User: The target is a Lactobacillaceae acetyltransferase, of the group including ribosomal protein N-acetylases.

Target: MRDVVQGNLIHLTEMRDGDAEWLQDTQWETGLLRNLSADALHPFTAAEYSELAADPDNDERFFFMIRANTDDGLLGWVMLDDVYLKNRRATLSIAVPVASDRGQGYGVDALNTILSFAFNELGLHKVTLEVNANNTAAIRAYEAAGFQREGINREAVFQDGQWLDLYAYGILAAEWW

Starting minibinder: MEQEIQNLRHGLRYFYNVSKQLKKDLAEGDIDEIELSIEDLQGAANYLSTAIEKLLKEIEKQQ

Modelled complex:
Amino acid sequence: MRDVVQGNLIHLTEMRDGDAEWLQDTQWETGLLRNLSADALHPFTAAEYSELAADPDNDERFFFMIRANTDDGLLGWVMLDDVYLKNRRATLSIAVPVASDRGQGYGVDALNTILSFAFNELGLHKVTLEVNANNTAAIRAYEAAGFQREGINREAVFQDGQWLDLYAYGILAAEWW
Amino acid sequence: MEQEIQNLRHGLRYFYNVSKQLKKDLAEGDIDEIELSIEDLQGAANYLSTAIEKLLKEIEKQQ
Repeated sequence: MRDVVQGNLIHLTEMRDGDAEWLQDTQWETGLLRNLSADALHPFTAAEYSELAADPDNDERFFFMIRANTDDGLLGWVMLDDVYLKNRRATLSIAVPVASDRGQGYGVDALNTILSFAFNELGLHKVTLEVNANNTAAIRAYEAAGFQREGINREAVFQDGQWLDLYAYGILAAEWW
Repeated sequence: MEQEIQNLRHGLRYFYNVSKQLKKDLAEGDIDEIELSIEDLQGAANYLSTAIEKLLKEIEKQQ
């Protein structure tokens, strides 16, 4: 199990004591809440983060904390949700909220690590995500990991008095190498 | 050793993709886009350096 969730720079773990509070505290980093969801701004409580990490018996959600290999330091989280075993697909979400942790390759490594889990352990065919068009850093990370844009939901997100496009990205198992 | 080789392949792809984007941003982008591309290159370089180091260590273990 640990080898499957061990990346080059990071590894993925279960949620541990204090992690939900860390997520609650760091969600206020500049732009994070607006970039996580197309929906109305809703800061999550530690209890709500704990509910996301709770493992339902139905295998429809896989939630992991991202930790640095060097010191086990908490960097963020990554999740597969809406897992459809019949059509072998899932939706991906990821956050690395602290700005000083960005620019080190942690996000792309977490993407590579969760994709290895999705394709090699769950046997999924495809992983998809949605991203606000103004989230340039996330878009670049997804493209660097091999995701391809598949669609544009025009003017789907209202933010800061403006309408933004919502992009759809995907990656197929055959494209993961 | 299979995982280390895969990490290197991903590192090469990552570095190549961010290098292409940086080249474009240096020619066409504003200062914010250039800064973002430089940060991306730093991340890719760190990833690639780590993947190389791990593979070399694994090769030494096989001997």

Reply: All structures and outcomes here are computed predictions, not measurements.

User: The first trial pairs Arg13Asn with Glu33Leu. Binder Arg13 touches target Trp177 and hydrogen-bonds to the target's Ala145 backbone; Glu33 grazes target Arg140. What is the expected outcome?

Reply: Probably improved binding, so this becomes the reference, the design that subsequent replacements build on. Asn13 only brushes target Trp177, and Leu33 target Thr136 and Arg140. These contacts don't explain the gain, and neither replacement can be credited alone.

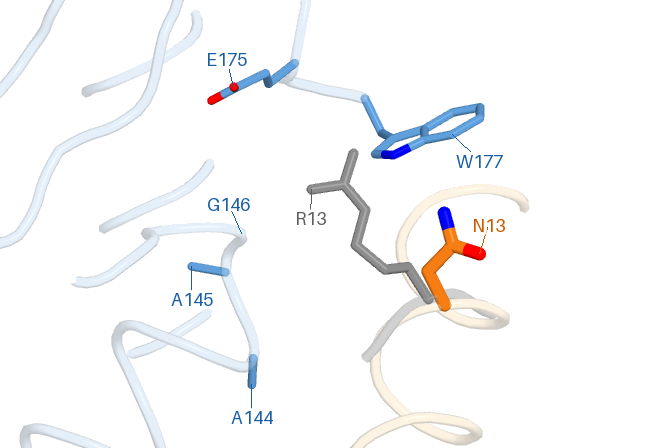
Arg13Asn near target Ala145 and Trp177, with the old side chain gray, the new orange and target residues blue. Each close-up shows one of several predicted models, with close polar atoms joined by dashes; the discussion ignores those that don't recur across predictions.

User: Evaluate Asn7Trp, in the binder's first helix, where Asn7 rests against target Asn8.

Reply: Predicted affinity increases, and Trp7 joins the reference. It spans target Gln6, Gly7 and Asn8, so its broad ring probably buries more of that loop.

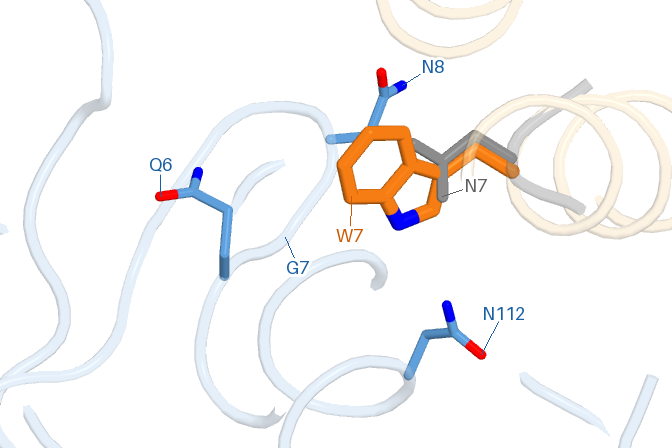
Asn7Trp beside target Gln6, Gly7 and Asn8.

User: Gly43, in the second helix, shares a backbone hydrogen bond with target Gly103. Would Gly43Glu bind less well than the reference?

Reply: Yes, less well, by prediction. Glu43 meets target Gly103, Gly105 and Val108, bonding to Gly105's backbone. A charged side chain may fit poorly so close to this loop.

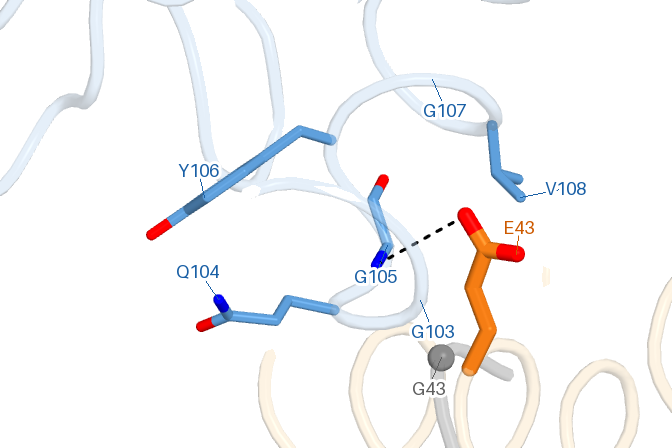
Gly43Glu beside target Gly103, Gly105 and Val108.

User: Binder Gln6 scarcely reaches target Trp177. Does Gln6Gly cost anything?

Reply: No, modelled binding holds, and the reference stays. Gly6 has no steady contact, but there was apparently little to lose.

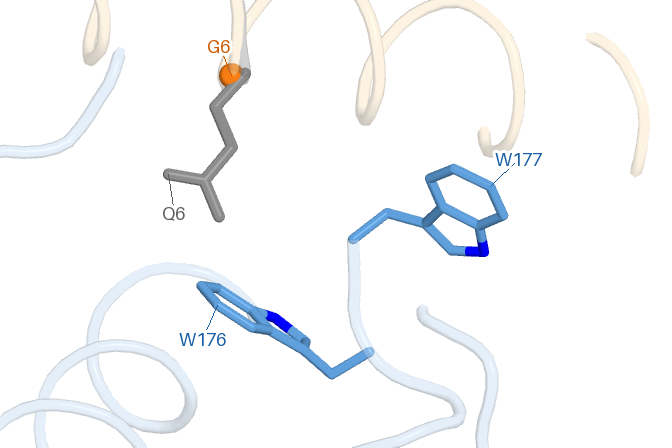
Gln6Gly near target Trp176 and Trp177.

User: Thr50 lies against target Asn8 and Leu9, and Ala51 skims that asparagine. What is expected from Thr50Tyr with Ala51Asn?

Reply: Probably diminished binding. Tyr50 keeps only target Leu9, Asn51 hydrogen-bonds to target Asn8, and Trp7 loses target Gln6. The added bulk may shift the binder along this loop.

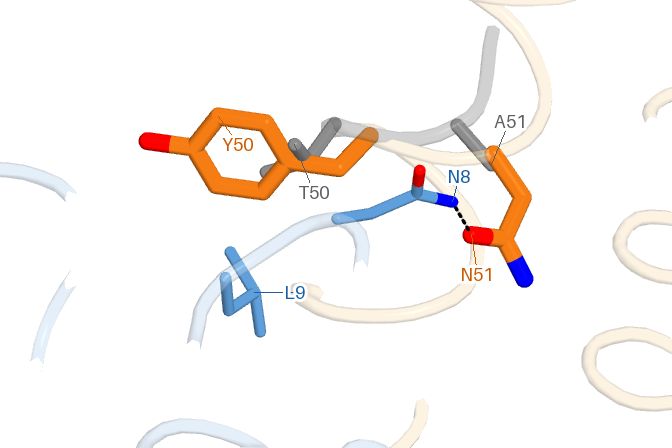
Thr50Tyr and Ala51Asn beside target Asn8 and Leu9.

User: Evaluate Glu39Leu with Lys54His. Glu39 touches target Gly103, and Lys54 bonds to the target's Asn8 backbone.

Reply: There is no discernible effect on predicted affinity, so neither is kept. His54 retains that bond and adds another to target Asn8, while Leu39 almost leaves target Gly103. The effects may cancel, or both be small.

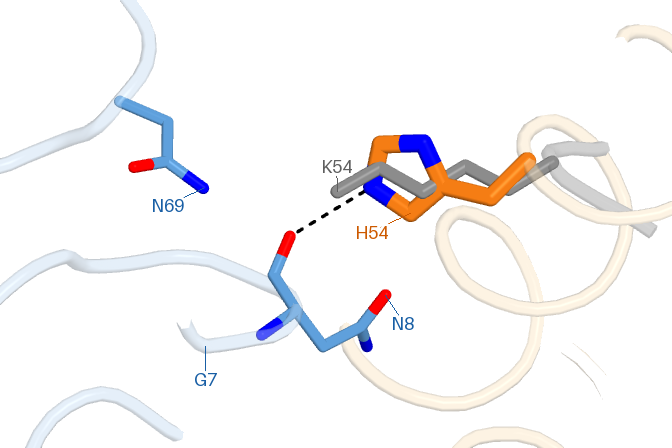
Lys54His near target Gly7, Asn8 and Asn69.

User: Tyr47 nestles against target Asn8, Leu9 and Asp109, its backbone bonding to that asparagine. Would Tyr47Glu bind less well?

Reply: Yes, it is predicted to bind far less well. Glu47 bonds to target Asn8 and touches Leu9, Val108 and Asp109 there. Losing the ring and placing a negative charge beside the aspartate probably both hurt.

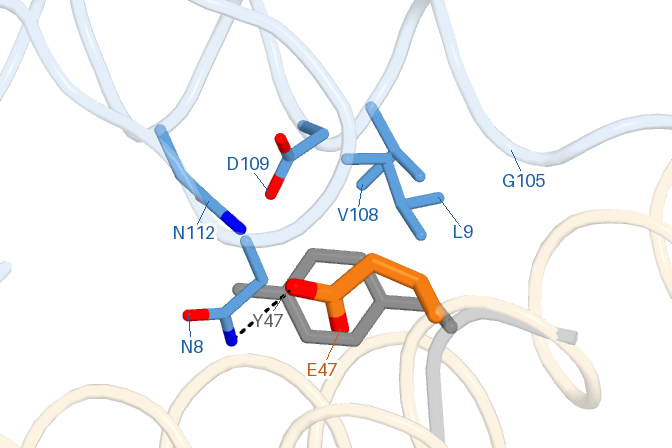
Tyr47Glu among target Asn8, Leu9, Val108 and Asp109.

User: Asn46 hydrogen-bonds to the target's Gln104 backbone. Does Asn46Ile cost anything?

Reply: No cost is predicted, and the reference stands. Ile46 leans on target Leu9 and Gln104, perhaps making up for the lost bond.

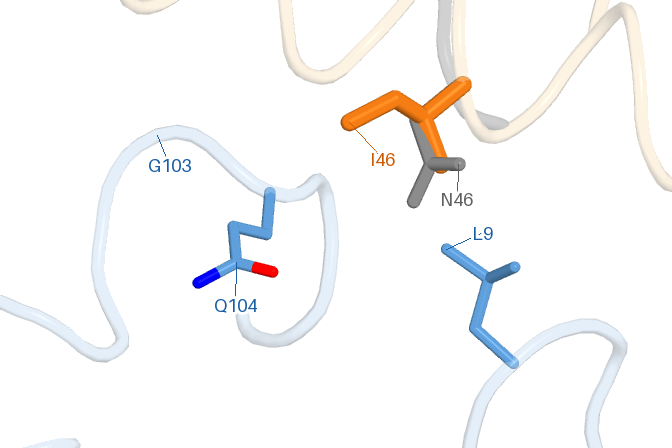
Asn46Ile near target Leu9 and Gln104.

User: His10 touches target Asn112 and Trp177, hydrogen-bonding to the former. What is expected of His10Ile?

Reply: Probably unchanged binding, so it is not adopted. Ile10 touches the same pair without the bond, suggesting nonpolar contact serves about equally well.

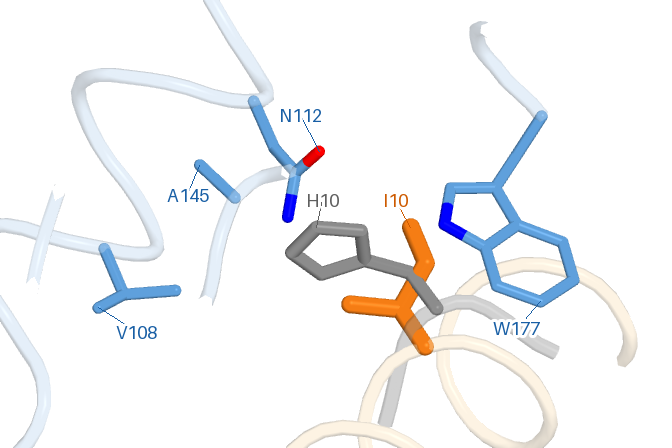
His10Ile beside target Asn112 and Trp177.

User: Evaluate His10Phe, replacing the same histidine against target Asn112 and Trp177.

Reply: Computed affinity increases, and Phe10 enters the reference. It keeps both neighbours and adds target Val108 and Ala145, probably filling a largely nonpolar patch better than histidine or isoleucine. Binder Gln6 also gains hydrogen bonds to target Asn112 and Trp177.

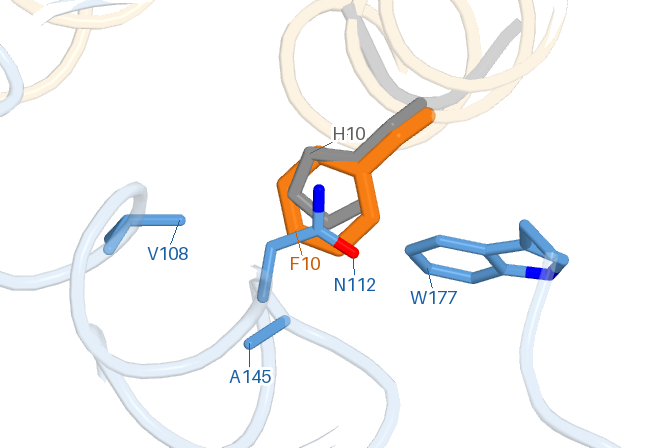
His10Phe among target Val108, Asn112, Ala145 and Trp177.

User: Would Gly43Leu, at the backbone contact with target Gly103, bind less well than this reference?

Reply: Yes, far less well in the prediction. Leu43 presses against target Gly103 and Gln104, the backbone bond disappears, and Phe10 loses target Trp177. As with glutamate, there seems to be too little room.

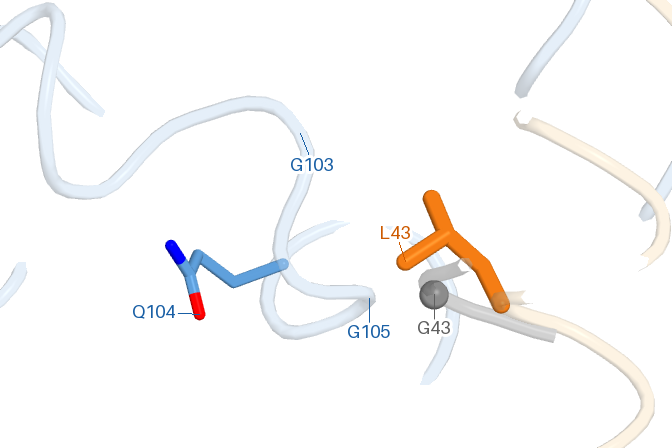
Gly43Leu against target Gly103, Gln104 and Gly105.

User: Trp7 covers target Gln6, Gly7 and Asn8. Does Trp7Asp cost anything?

Reply: Yes, predicted binding weakens. Asp7 reaches only target Asn8, and binder Gln6 loses its hydrogen bonds. This supports the idea that covering the loop matters.

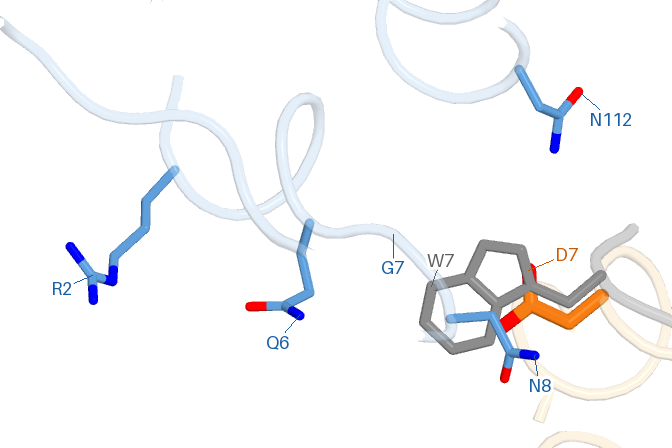
Trp7Asp beside target Gln6, Gly7 and Asn8.

User: What is expected from Trp7Glu with Tyr47Asn? Trp7 covers that loop, while Tyr47 contacts target Asn8, Leu9 and Asp109 and now bonds to target Asn112.

Reply: Probably diminished binding. Glu7 touches only target Asn8; Asn47 bonds to it and meets target Val108. Lost aromatic surface is a plausible cause, though this trial cannot apportion it.

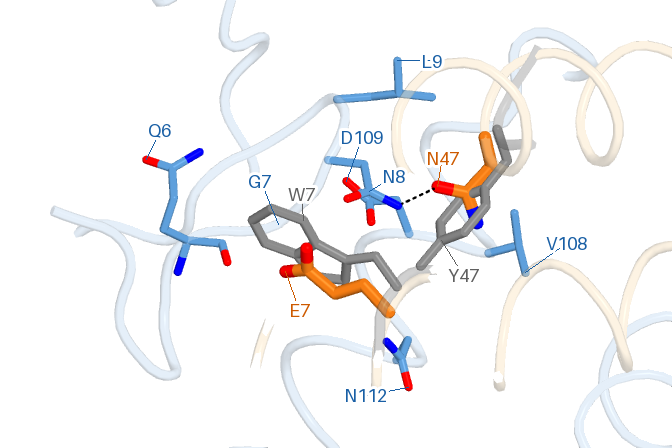
Tyr47Asn and Trp7Glu around target Asn8, Val108 and Asp109.

User: Evaluate Tyr47Lys with Thr50Ser. Both original residues touch target Asn8 and Leu9, and the tyrosine also reaches target Asp109 and Asn112.

Reply: Predicted affinity decreases sharply. Lys47 forms a salt bridge with target Asp109 but lacks the bond to target Asn112, while Ser50 bonds to the target's Asn8 backbone. Charge pairing seemingly cannot replace the ring, although Ser50 may contribute.

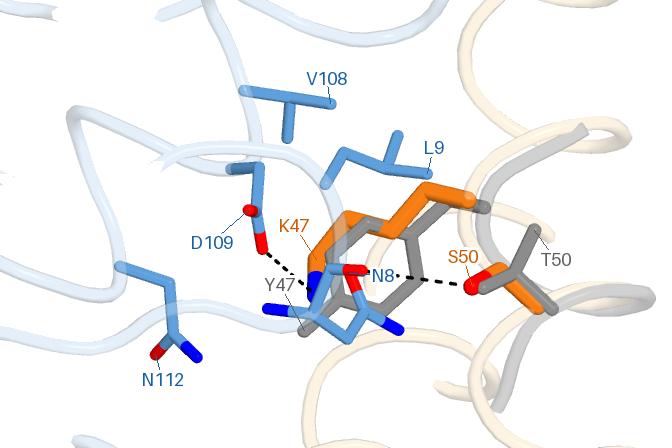
Tyr47Lys and Thr50Ser near target Asn8, Leu9 and Asp109.

User: Binder Gln6 contacts target Asn112, Trp176 and Trp177, and Gly43 bonds to target Gly103. Would Gln6His with Gly43Glu bind less well?

Reply: Yes, less well, as modelled. His6 preserves glutamine's contacts, while Glu43 lies against target Gly103 through Gly105. Glutamate is the likelier cause, since it is also unfavorable alone.

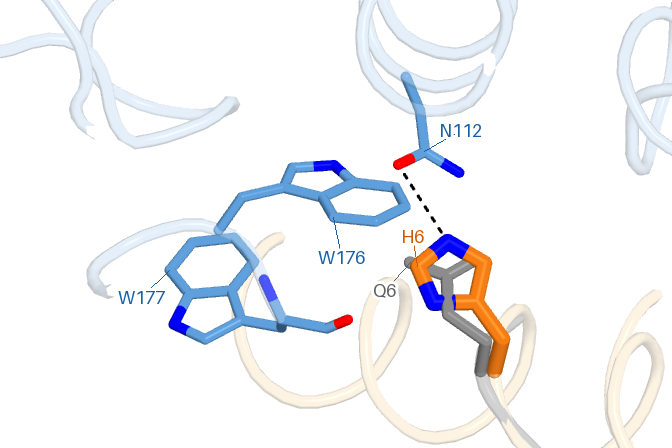
Gln6His beside target Asn112, Trp176 and Trp177.

User: Phe10 sits among target Val108, Asn112, Ala145 and Trp177. Does Phe10Asn cost anything?

Reply: Yes, some predicted binding is lost. Asn10 retains only target Asn112, and is probably too small and polar for this patch.

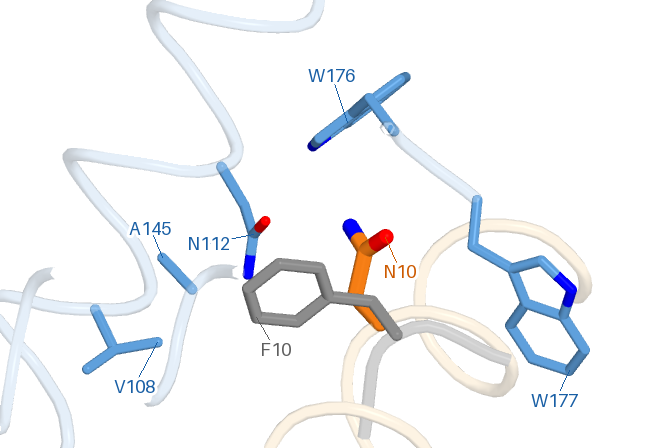
Phe10Asn among target Val108, Asn112, Ala145 and Trp177.

User: What is expected from Phe10Met with Ala51Leu? Phe10 fills that patch, and Ala51 grazes target Asn8.

Reply: Probably diminished binding. Leu51 settles against target Asn8, but Met10 trades the ring's partners for target Trp176. Vacating the patch may be responsible, though neither replacement is tested alone.

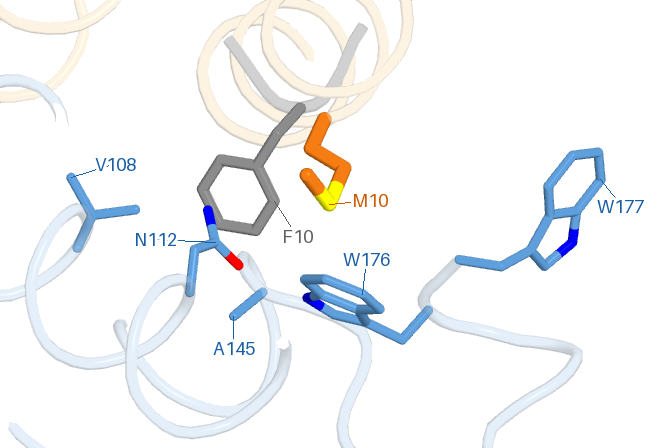
Phe10Met near target Val108, Trp176 and Trp177.

User: Evaluate Asn46Tyr, replacing the asparagine bonded to the target's Gln104 backbone.

Reply: No discernible effect on affinity is predicted, so Asn46 stays. Tyr46 rests on target Leu9, and Gly43 loses its bond to target Gly103. Glycine's value may therefore lie more in its smallness than in that bond.

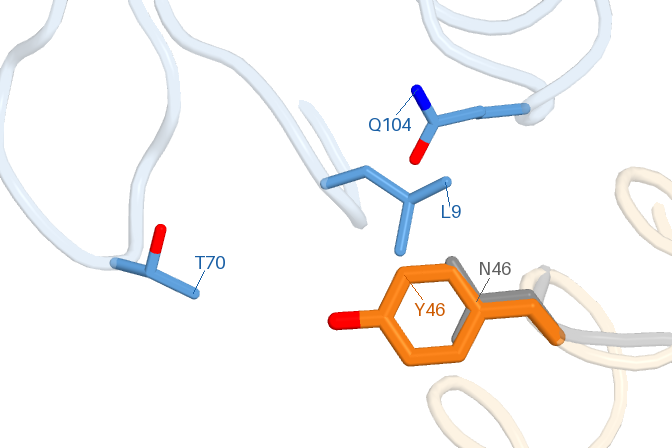
Asn46Tyr near target Leu9, Thr70 and Gln104.

User: Ser37 hydrogen-bonds to target Arg140. Would Ser37Gly bind less well?

Reply: No, about as well by prediction, leaving the reference unchanged. Gly37 hardly reaches the arginine, so the bond looks dispensable, perhaps because binder Asp25 still pairs with it.

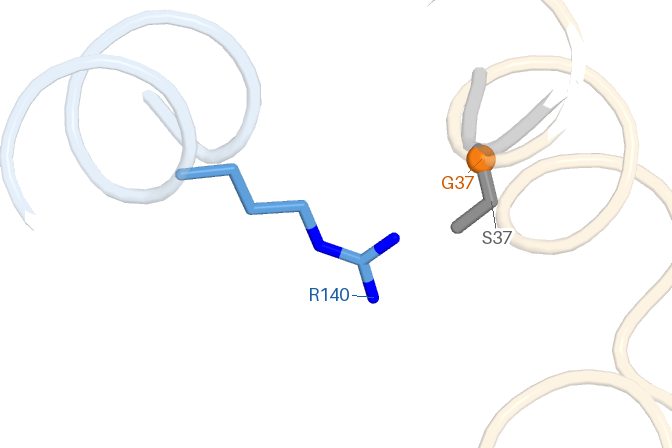
Ser37Gly beside target Arg140.

User: Which design is best overall?

Reply: The reference carrying Asn7Trp, His10Phe, Arg13Asn and Glu33Leu. It is predicted to bind far better than the start, with a confidently modelled interface.

Final sequence: MEQEIQWLRFGLNYFYNVSKQLKKDLAEGDIDLIELSIEDLQGAANYLSTAIEKLLKEIEKQQ

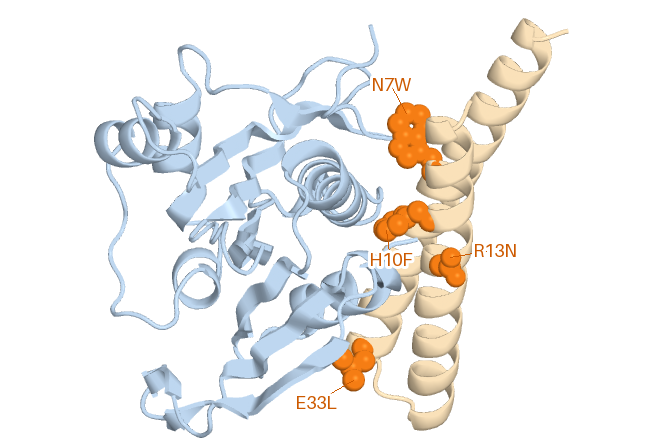
The final complex, with the target pale blue, the binder pale orange and the changed side chains as orange spheres.

User: What does this target want from a binder?

Reply: The predictions favor three aromatic side chains: Trp7 across the target's Gln6 to Asn8 loop, Phe10 among target Val108, Asn112, Ala145 and Trp177, and Tyr47 against target Asn8, Leu9 and Asp109. They also favor glycine at binder position 43, where the helix passes the target's Gly103 loop. Asn13 and Leu33 are supported only as a pair.

Binder positions 6, 37 and 46 tolerate the single replacements tried, as do 39 and 54 together, and extra hydrogen bonds alone promise little. The predictions argue against bulk at 43, acidic residues at 7 or 47, enlarging 50 and 51 together, and trading any of the three rings for a small polar or flexible side chain.